# Side-chain swaps in a minibinder against a HicA family toxin

This site on a type II toxin-antitoxin system HicA family toxin poses a mixed chemical problem: a binder must cover hydrophobic side chains while accommodating nearby charges and loop backbone that would otherwise bond to water. All structures and binding effects here are computed, and none is measured.

Target sequence: MSTSEFIEEVKKLGYKVRWSHKNVSKRKTKIQLFPSGKKQPIAWVFTNEMNSMRSLGVDNDLFELLVTYSLTPINQRGVT

Starting 76-residue minibinder: SRRMTPREMIEAALRLKSAHAALVRESGVDPDAVLESDSYDYSDLLRLLQRDPDISPEEALAREERAFRRLLRRLQ

A model of the two together, with the target as the first chain:
């Protein structure tokens, strides 16, 4: 699952997406997911790390996307 | 004894997700405080299941659940 496909699928579920690259020590790129109309993210993943995801209280459909993306090899994610 | 499939790993992670939700409800801890901590991270479970062919999913889940209970006690 590429990063573009992941973003497309989560938007289909009604979530808003924000990119964050503020990790000064590691330069990690984070994709944060927000329920519609909420200012706090419910989940996020790192685009440049395997197995790296965080969530609490998300629906199973979103959770499966998070795990599927997190298990995707970095070189298959489309690198951006 | 054998390497888990991606589907089996998703199912193990879903079990941990359900356990986390139940423990947060039982503890009364503010879910936002839990989200701000780094201890709801599923990365250790996924890495453990991929790297150690001898660990059972049940033991991996038990380790992660114990770590989460310790987090909730600190946040109470």

Each trial alters the incumbent, the best binder so far, and swaps carry forward only where stated.

## Trial 1: L to A at position 14, P to L at position 31

Modelled binding after these swaps moves sharply downward. Binder L14 in helix 1 originally rests against target N60 and F63, while binder P31 in helix 2 grazes target L56. The variant cannot be placed reliably, and neither swap can be blamed alone.

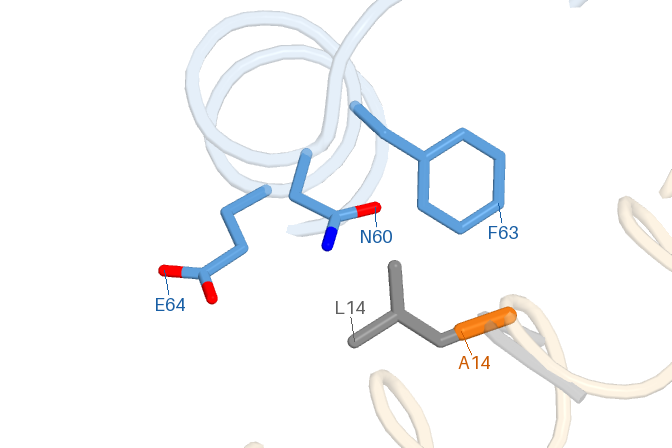
L to A at position 14, old side chain gray and new orange, with target N60, F63 and E64 in blue. Here and below, any dashes link polar atoms that lie close in one sampled model; the description keeps to bonds found in a majority of the models.

## Trial 2: P to E at position 6, S to A at position 43

The prediction is improved binding, and both swaps carry forward. Binder E6 in helix 1 remains peripheral, like the proline. In helix 3, A43 turns a glancing contact into a backbone hydrogen bond with target N51. Alanine's helical preference may help, but its contribution is not isolated.

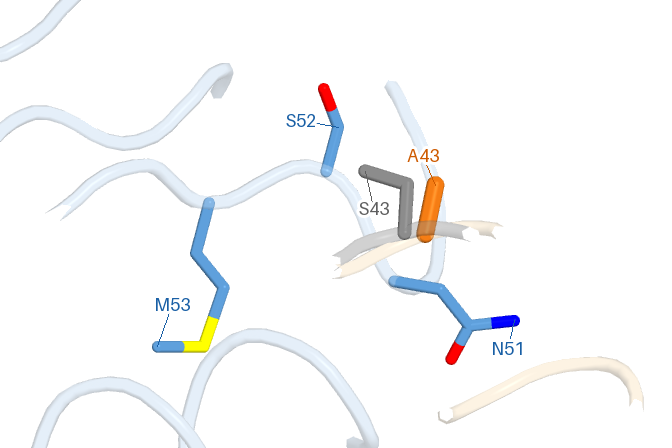
S to A at position 43, near target N51, S52 and M53.

## Trial 3: L to D at position 46, R to E at position 47

Against the incumbent, predicted binding is far weaker. In helix 3, binder L46 covers target N51, M53 and L71, while its neighbor R47 brushes target N51. No dependable pose emerges afterward, plausibly because carboxylates are costly to bury against a largely nonpolar patch.

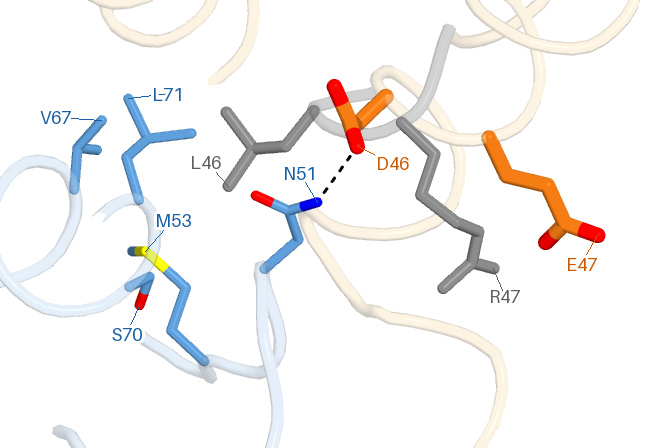
L to D at position 46 and R to E at position 47, near target N51, M53 and L71.

## Trial 4: L to V at position 46

This swap is a predicted loss for binding. Valine loses target M53 and scarcely reaches N51 and L71, and binder Y42 loses its backbone bond to target M53. Hydrophobicity without leucine's reach appears insufficient.

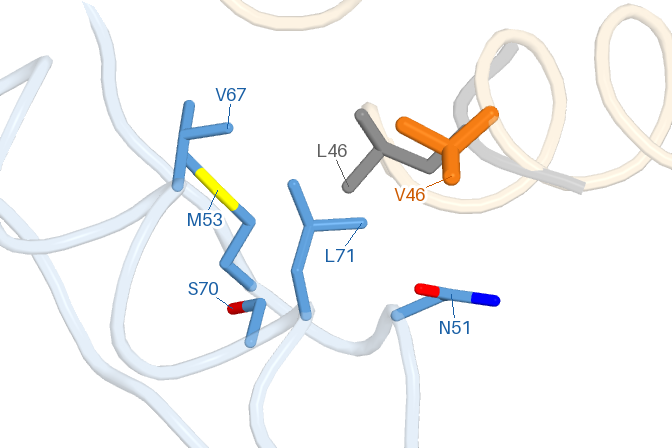
L to V at position 46, near target N51, M53 and L71.

## Trial 5: A to L at position 21, Y to F at position 40

Computed affinity turns out higher, and both swaps are kept. Binder L21 in helix 1 newly brushes target L56 and G57. Binder loop residue F40 gives up tyrosine's hydrogen bond to target S55 but still leans on it and keeps a backbone bond to target R54. The hydroxyl seems dispensable, though either swap could supply the gain.

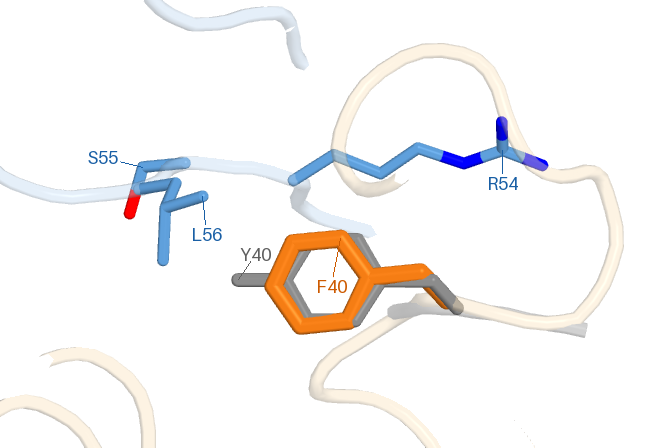
Y to F at position 40, near target R54, S55 and L56.

## Trial 6: I to Y at position 10

In the model, this swap seems highly unfavorable to binding. Tyrosine keeps isoleucine's contacts with target E64 and V67 and adds F63. However, binder R7 loses its salt bridge to target E64, and binder L14 leaves target N60, suggesting that the ring crowds helix 1.

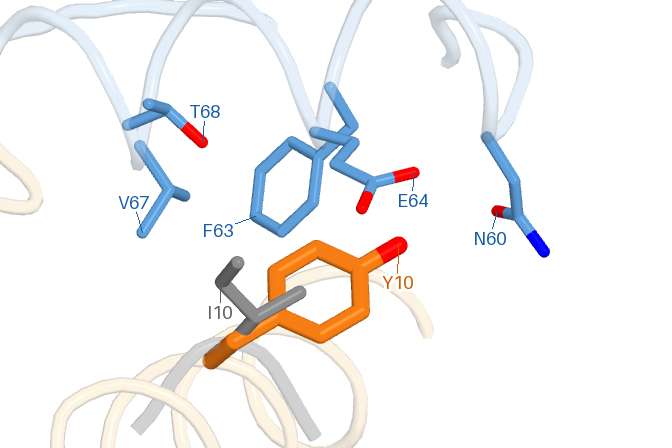
I to Y at position 10, near target F63, E64 and V67.

## Trial 7: M to F at position 9

Predicted binding moves steeply downward. This helix 1 side chain shifts from target L71 to V67, and distant hydrogen bonds to target N51 and S52 vanish. A rigid ring may unseat the binder where flexible methionine fits.

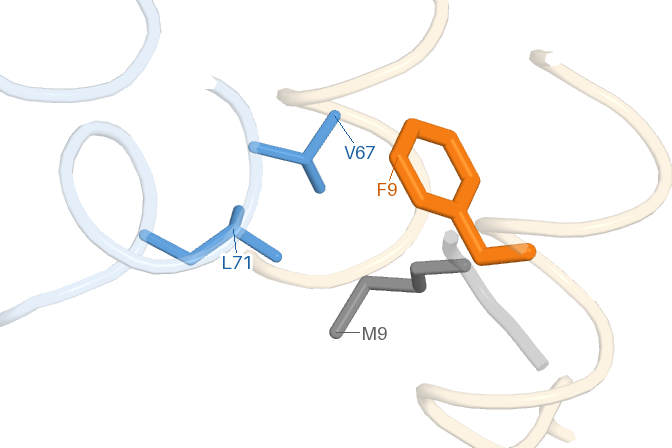
M to F at position 9, near target V67 and L71.

## Trial 8: Q to M at position 50

The computed verdict is poorer binding. This helix 3 position trades a hydrogen bond with target N51 for nonpolar contact with target M50 and L71, which apparently fails to compensate.

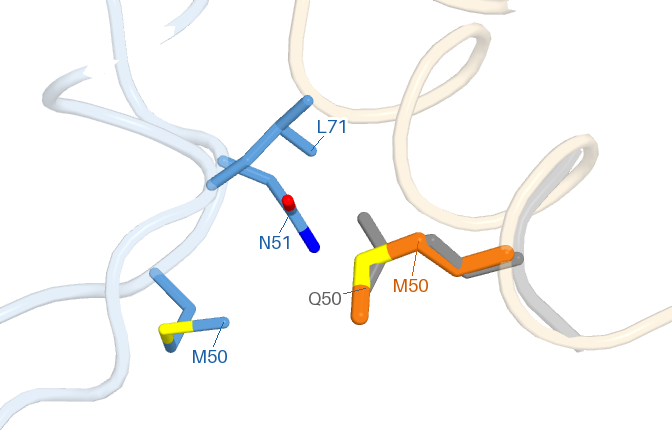
Q to M at position 50, near target M50, N51 and L71.

## Trial 9: F to M at position 40

Relative to the incumbent, modelled binding is weaker. Methionine only skims the target loop, losing the backbone bond to R54 and close contact with S55. An aromatic ring may hold the binder's loop in place better.

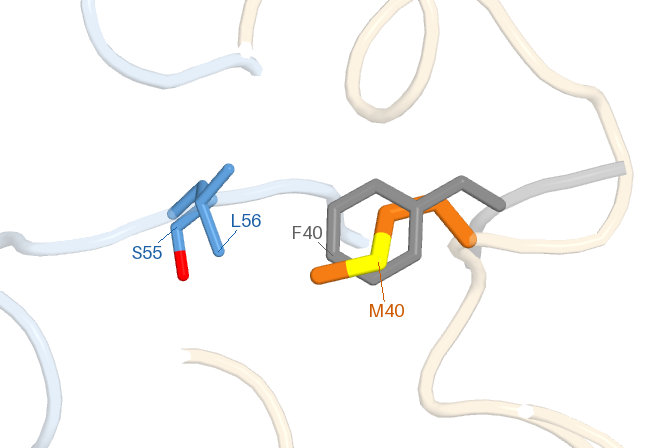
F to M at position 40, near target S55 and L56.

## Trial 10: K to E at position 17

This swap is a large predicted loss. Lysine in helix 1 hydrogen-bonds to target N60 and the V58 backbone. Glutamate bonds to the target backbone at G57 and V58 but loses N60. New contacts elsewhere do not rescue it, perhaps because its charge sits near target D59.

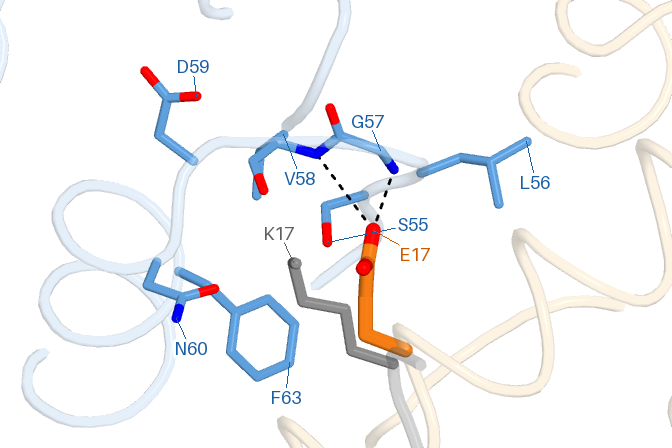
K to E at position 17, near target G57, V58, D59 and N60.

## Trial 11: L to I at position 35

Expected affinity comes out lower. This helix 2 side chain moves from target I42, R54 and S55 to W44 and L56, and binder D41 loses its bond to target S52. Branching nearer the backbone may spoil the fit.

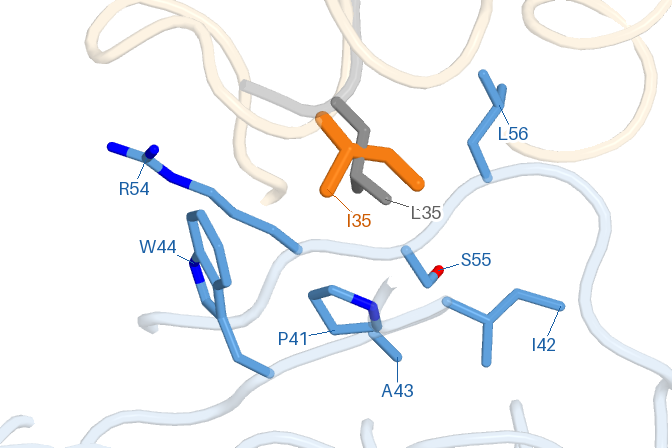
L to I at position 35, near target I42, W44, R54 and L56.

## Trial 12: L to E at position 35

This swap appears unfavorable to modelled binding. Glutamate leaves target I42 and R54 and bonds to the backbone of L56 and G57. Binder D38 and F40 lose their backbone bonds to target R54, so the new arrangement seems to disturb the adjoining loop.

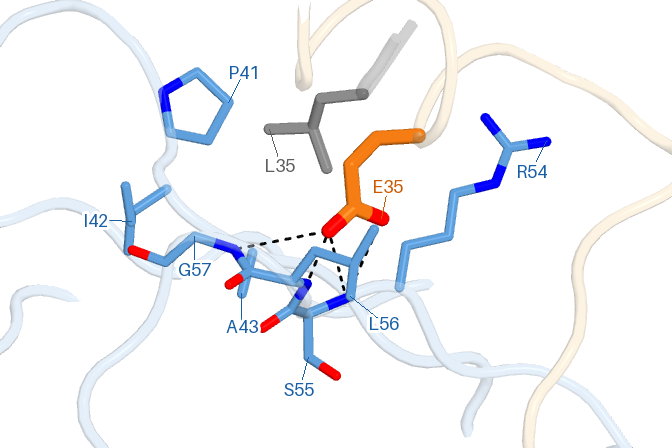
L to E at position 35, near target R54, L56 and G57.

## Trial 13: Y to L at position 42

Per the model, binding moves downward. Leucine in helix 3 retains tyrosine's backbone bond to target M53 and its contacts with M53 and F63. The contacts do not explain the decline.

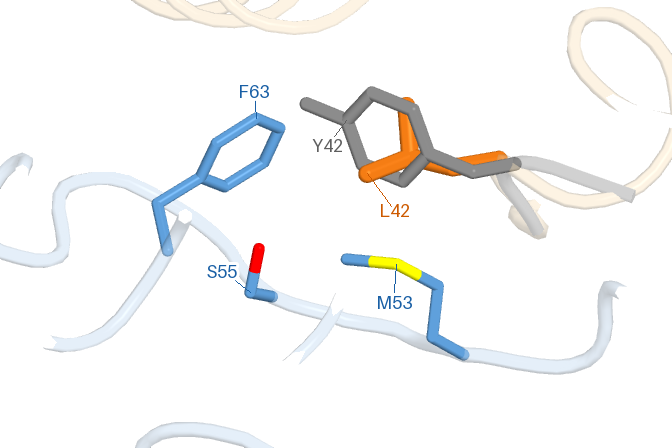
Y to L at position 42, near target M53, S55 and F63.

## Trial 14: V to Y at position 24, E to F at position 36

The predicted result is much poorer binding. Position 36 in helix 2, previously marginal, now spreads across target Q40 to W44 and R54 to L56. Yet position 24 in helix 1 loosens from target L56, and binder S37 and D38 lose backbone bonds to target R54, although binder S39 gains one. The rearrangement may outweigh the added surface, and either swap could be responsible.

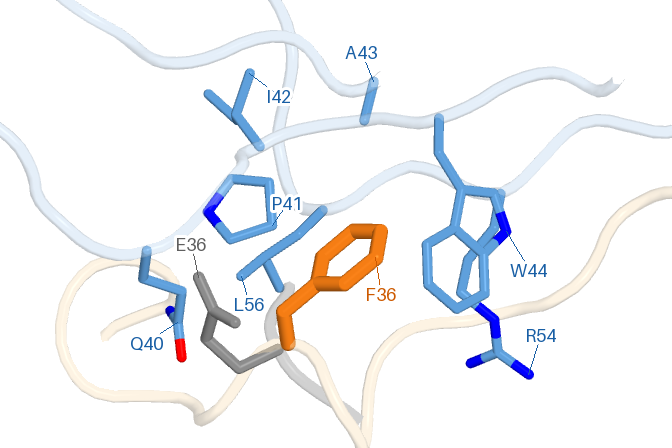
E to F at position 36, with the old binder overlaid on the new pose, near target Q40, W44 and R54.

## Trial 15: S to H at position 37

Compared with the incumbent, predicted binding is stronger, and the swap stays. Like serine, histidine bonds through its backbone to target R54. Binder D38 gains a salt bridge to that arginine, suggesting an indirect benefit through loop shape.

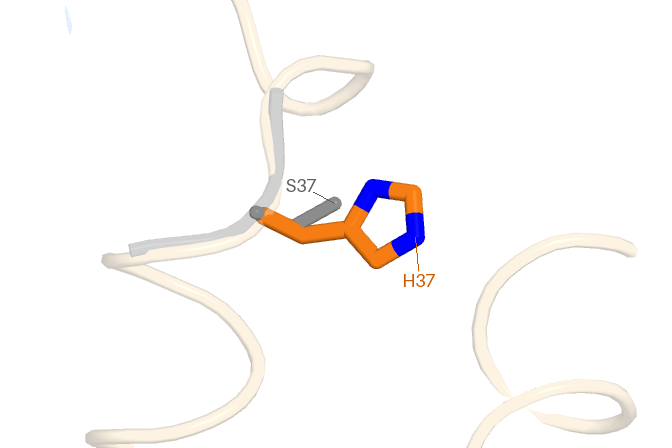
S to H at position 37, with no target residue close enough to draw.

## Trial 16: A to I at position 43

This swap is a computed gain for binding and carries forward. Isoleucine preserves alanine's backbone bond and contact with target N51 while reaching E49 and S52, probably filling unused space beside helix 3.

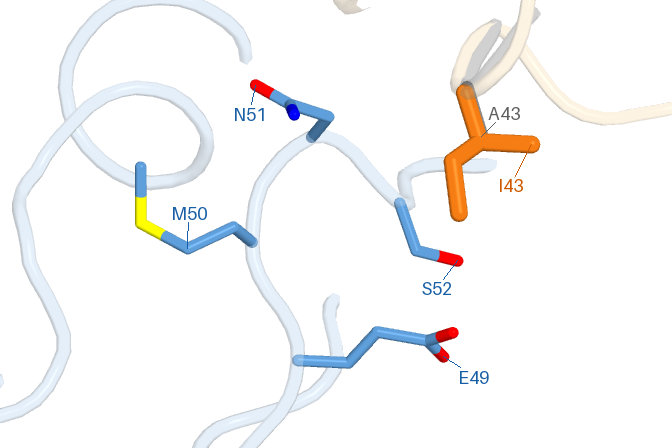
A to I at position 43, near target E49, N51 and S52.

## Trial 17: M to I at position 9, L to R at position 14

Predicted affinity turns out about unchanged, so the incumbent stands. Binder position 9 still meets target L71, and position 14 still meets target N60 and F63. Arginine's aliphatic stem may stand in for leucine, though opposing effects could also cancel.

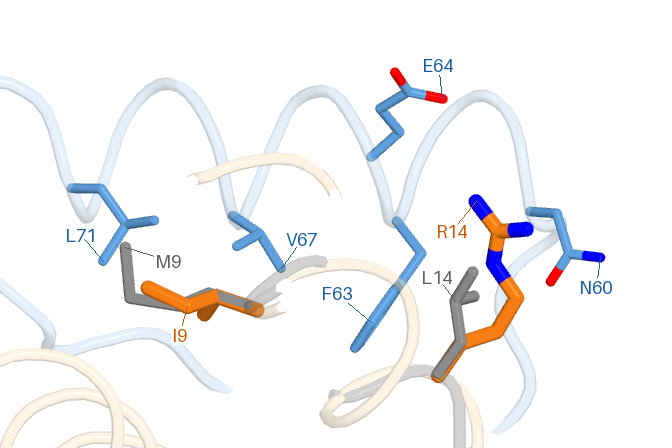
M to I at position 9 and L to R at position 14, near target N60, F63 and L71.

## Trial 18: Y to E at position 42

This swap seems strongly unfavorable to computed binding. Glutamate loses target F63 and the backbone bond to M53, and helix 1 contacts with target L56 and V58 loosen. A carboxylate probably suits this nonpolar patch even less than leucine does.

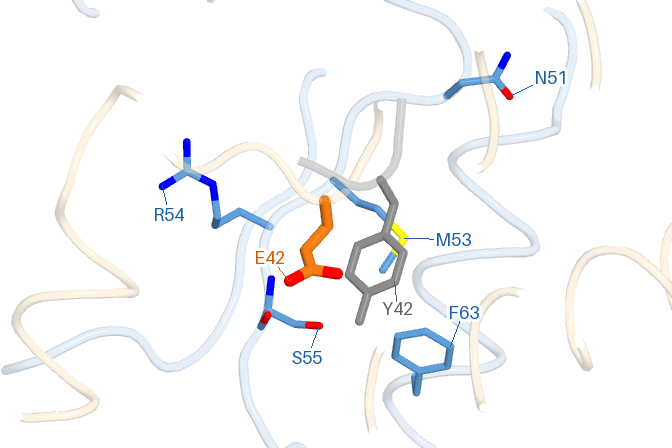
Y to E at position 42, near target M53, S55 and F63.

## The final design

The best design comes from trial 16 and carries E6, L21, H37, F40 and I43. It is predicted to bind far better than the start, with a confidently modelled interface.

Final sequence: SRRMTEREMIEAALRLKSAHLALVRESGVDPDAVLEHDSFDYIDLLRLLQRDPDISPEEALAREERAFRRLLRRLQ

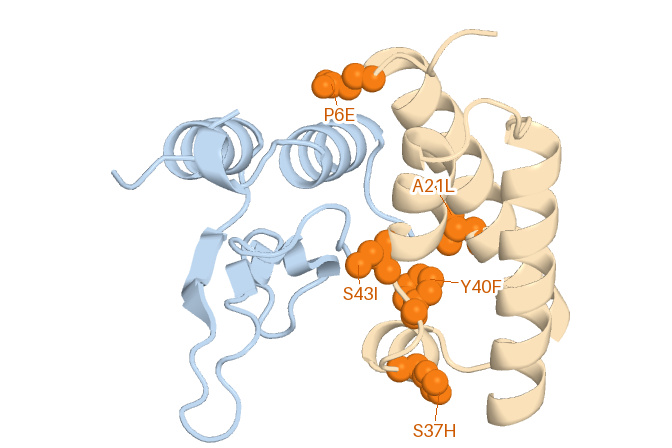
The final complex, target pale blue and binder pale orange, with side chains that differ from the start as orange spheres.

## What the predictions favor

Against target M53, F63, V67 and L71, the predictions favor closely fitted, largely nonpolar binder side chains: M9, I10, L14, aromatic Y42 and L46. Polar anchors flank them, with binder R7, K17 and Q50 meeting target E64, N60 and N51, respectively.

Along the target loop from E49 to L56, they favor binder leucine at 35, a ring at 40 and isoleucine at 43. Backbone bonds from binder positions 37, 38 and 40 hold target R54, reinforced by the salt bridge from binder D38.

They disfavor rings at binder positions 9 and 10, a shorter side chain at 46, and acids at 17, 35, 42 and possibly 46. Added contact tends to help only where existing hydrogen bonds and salt bridges largely survive.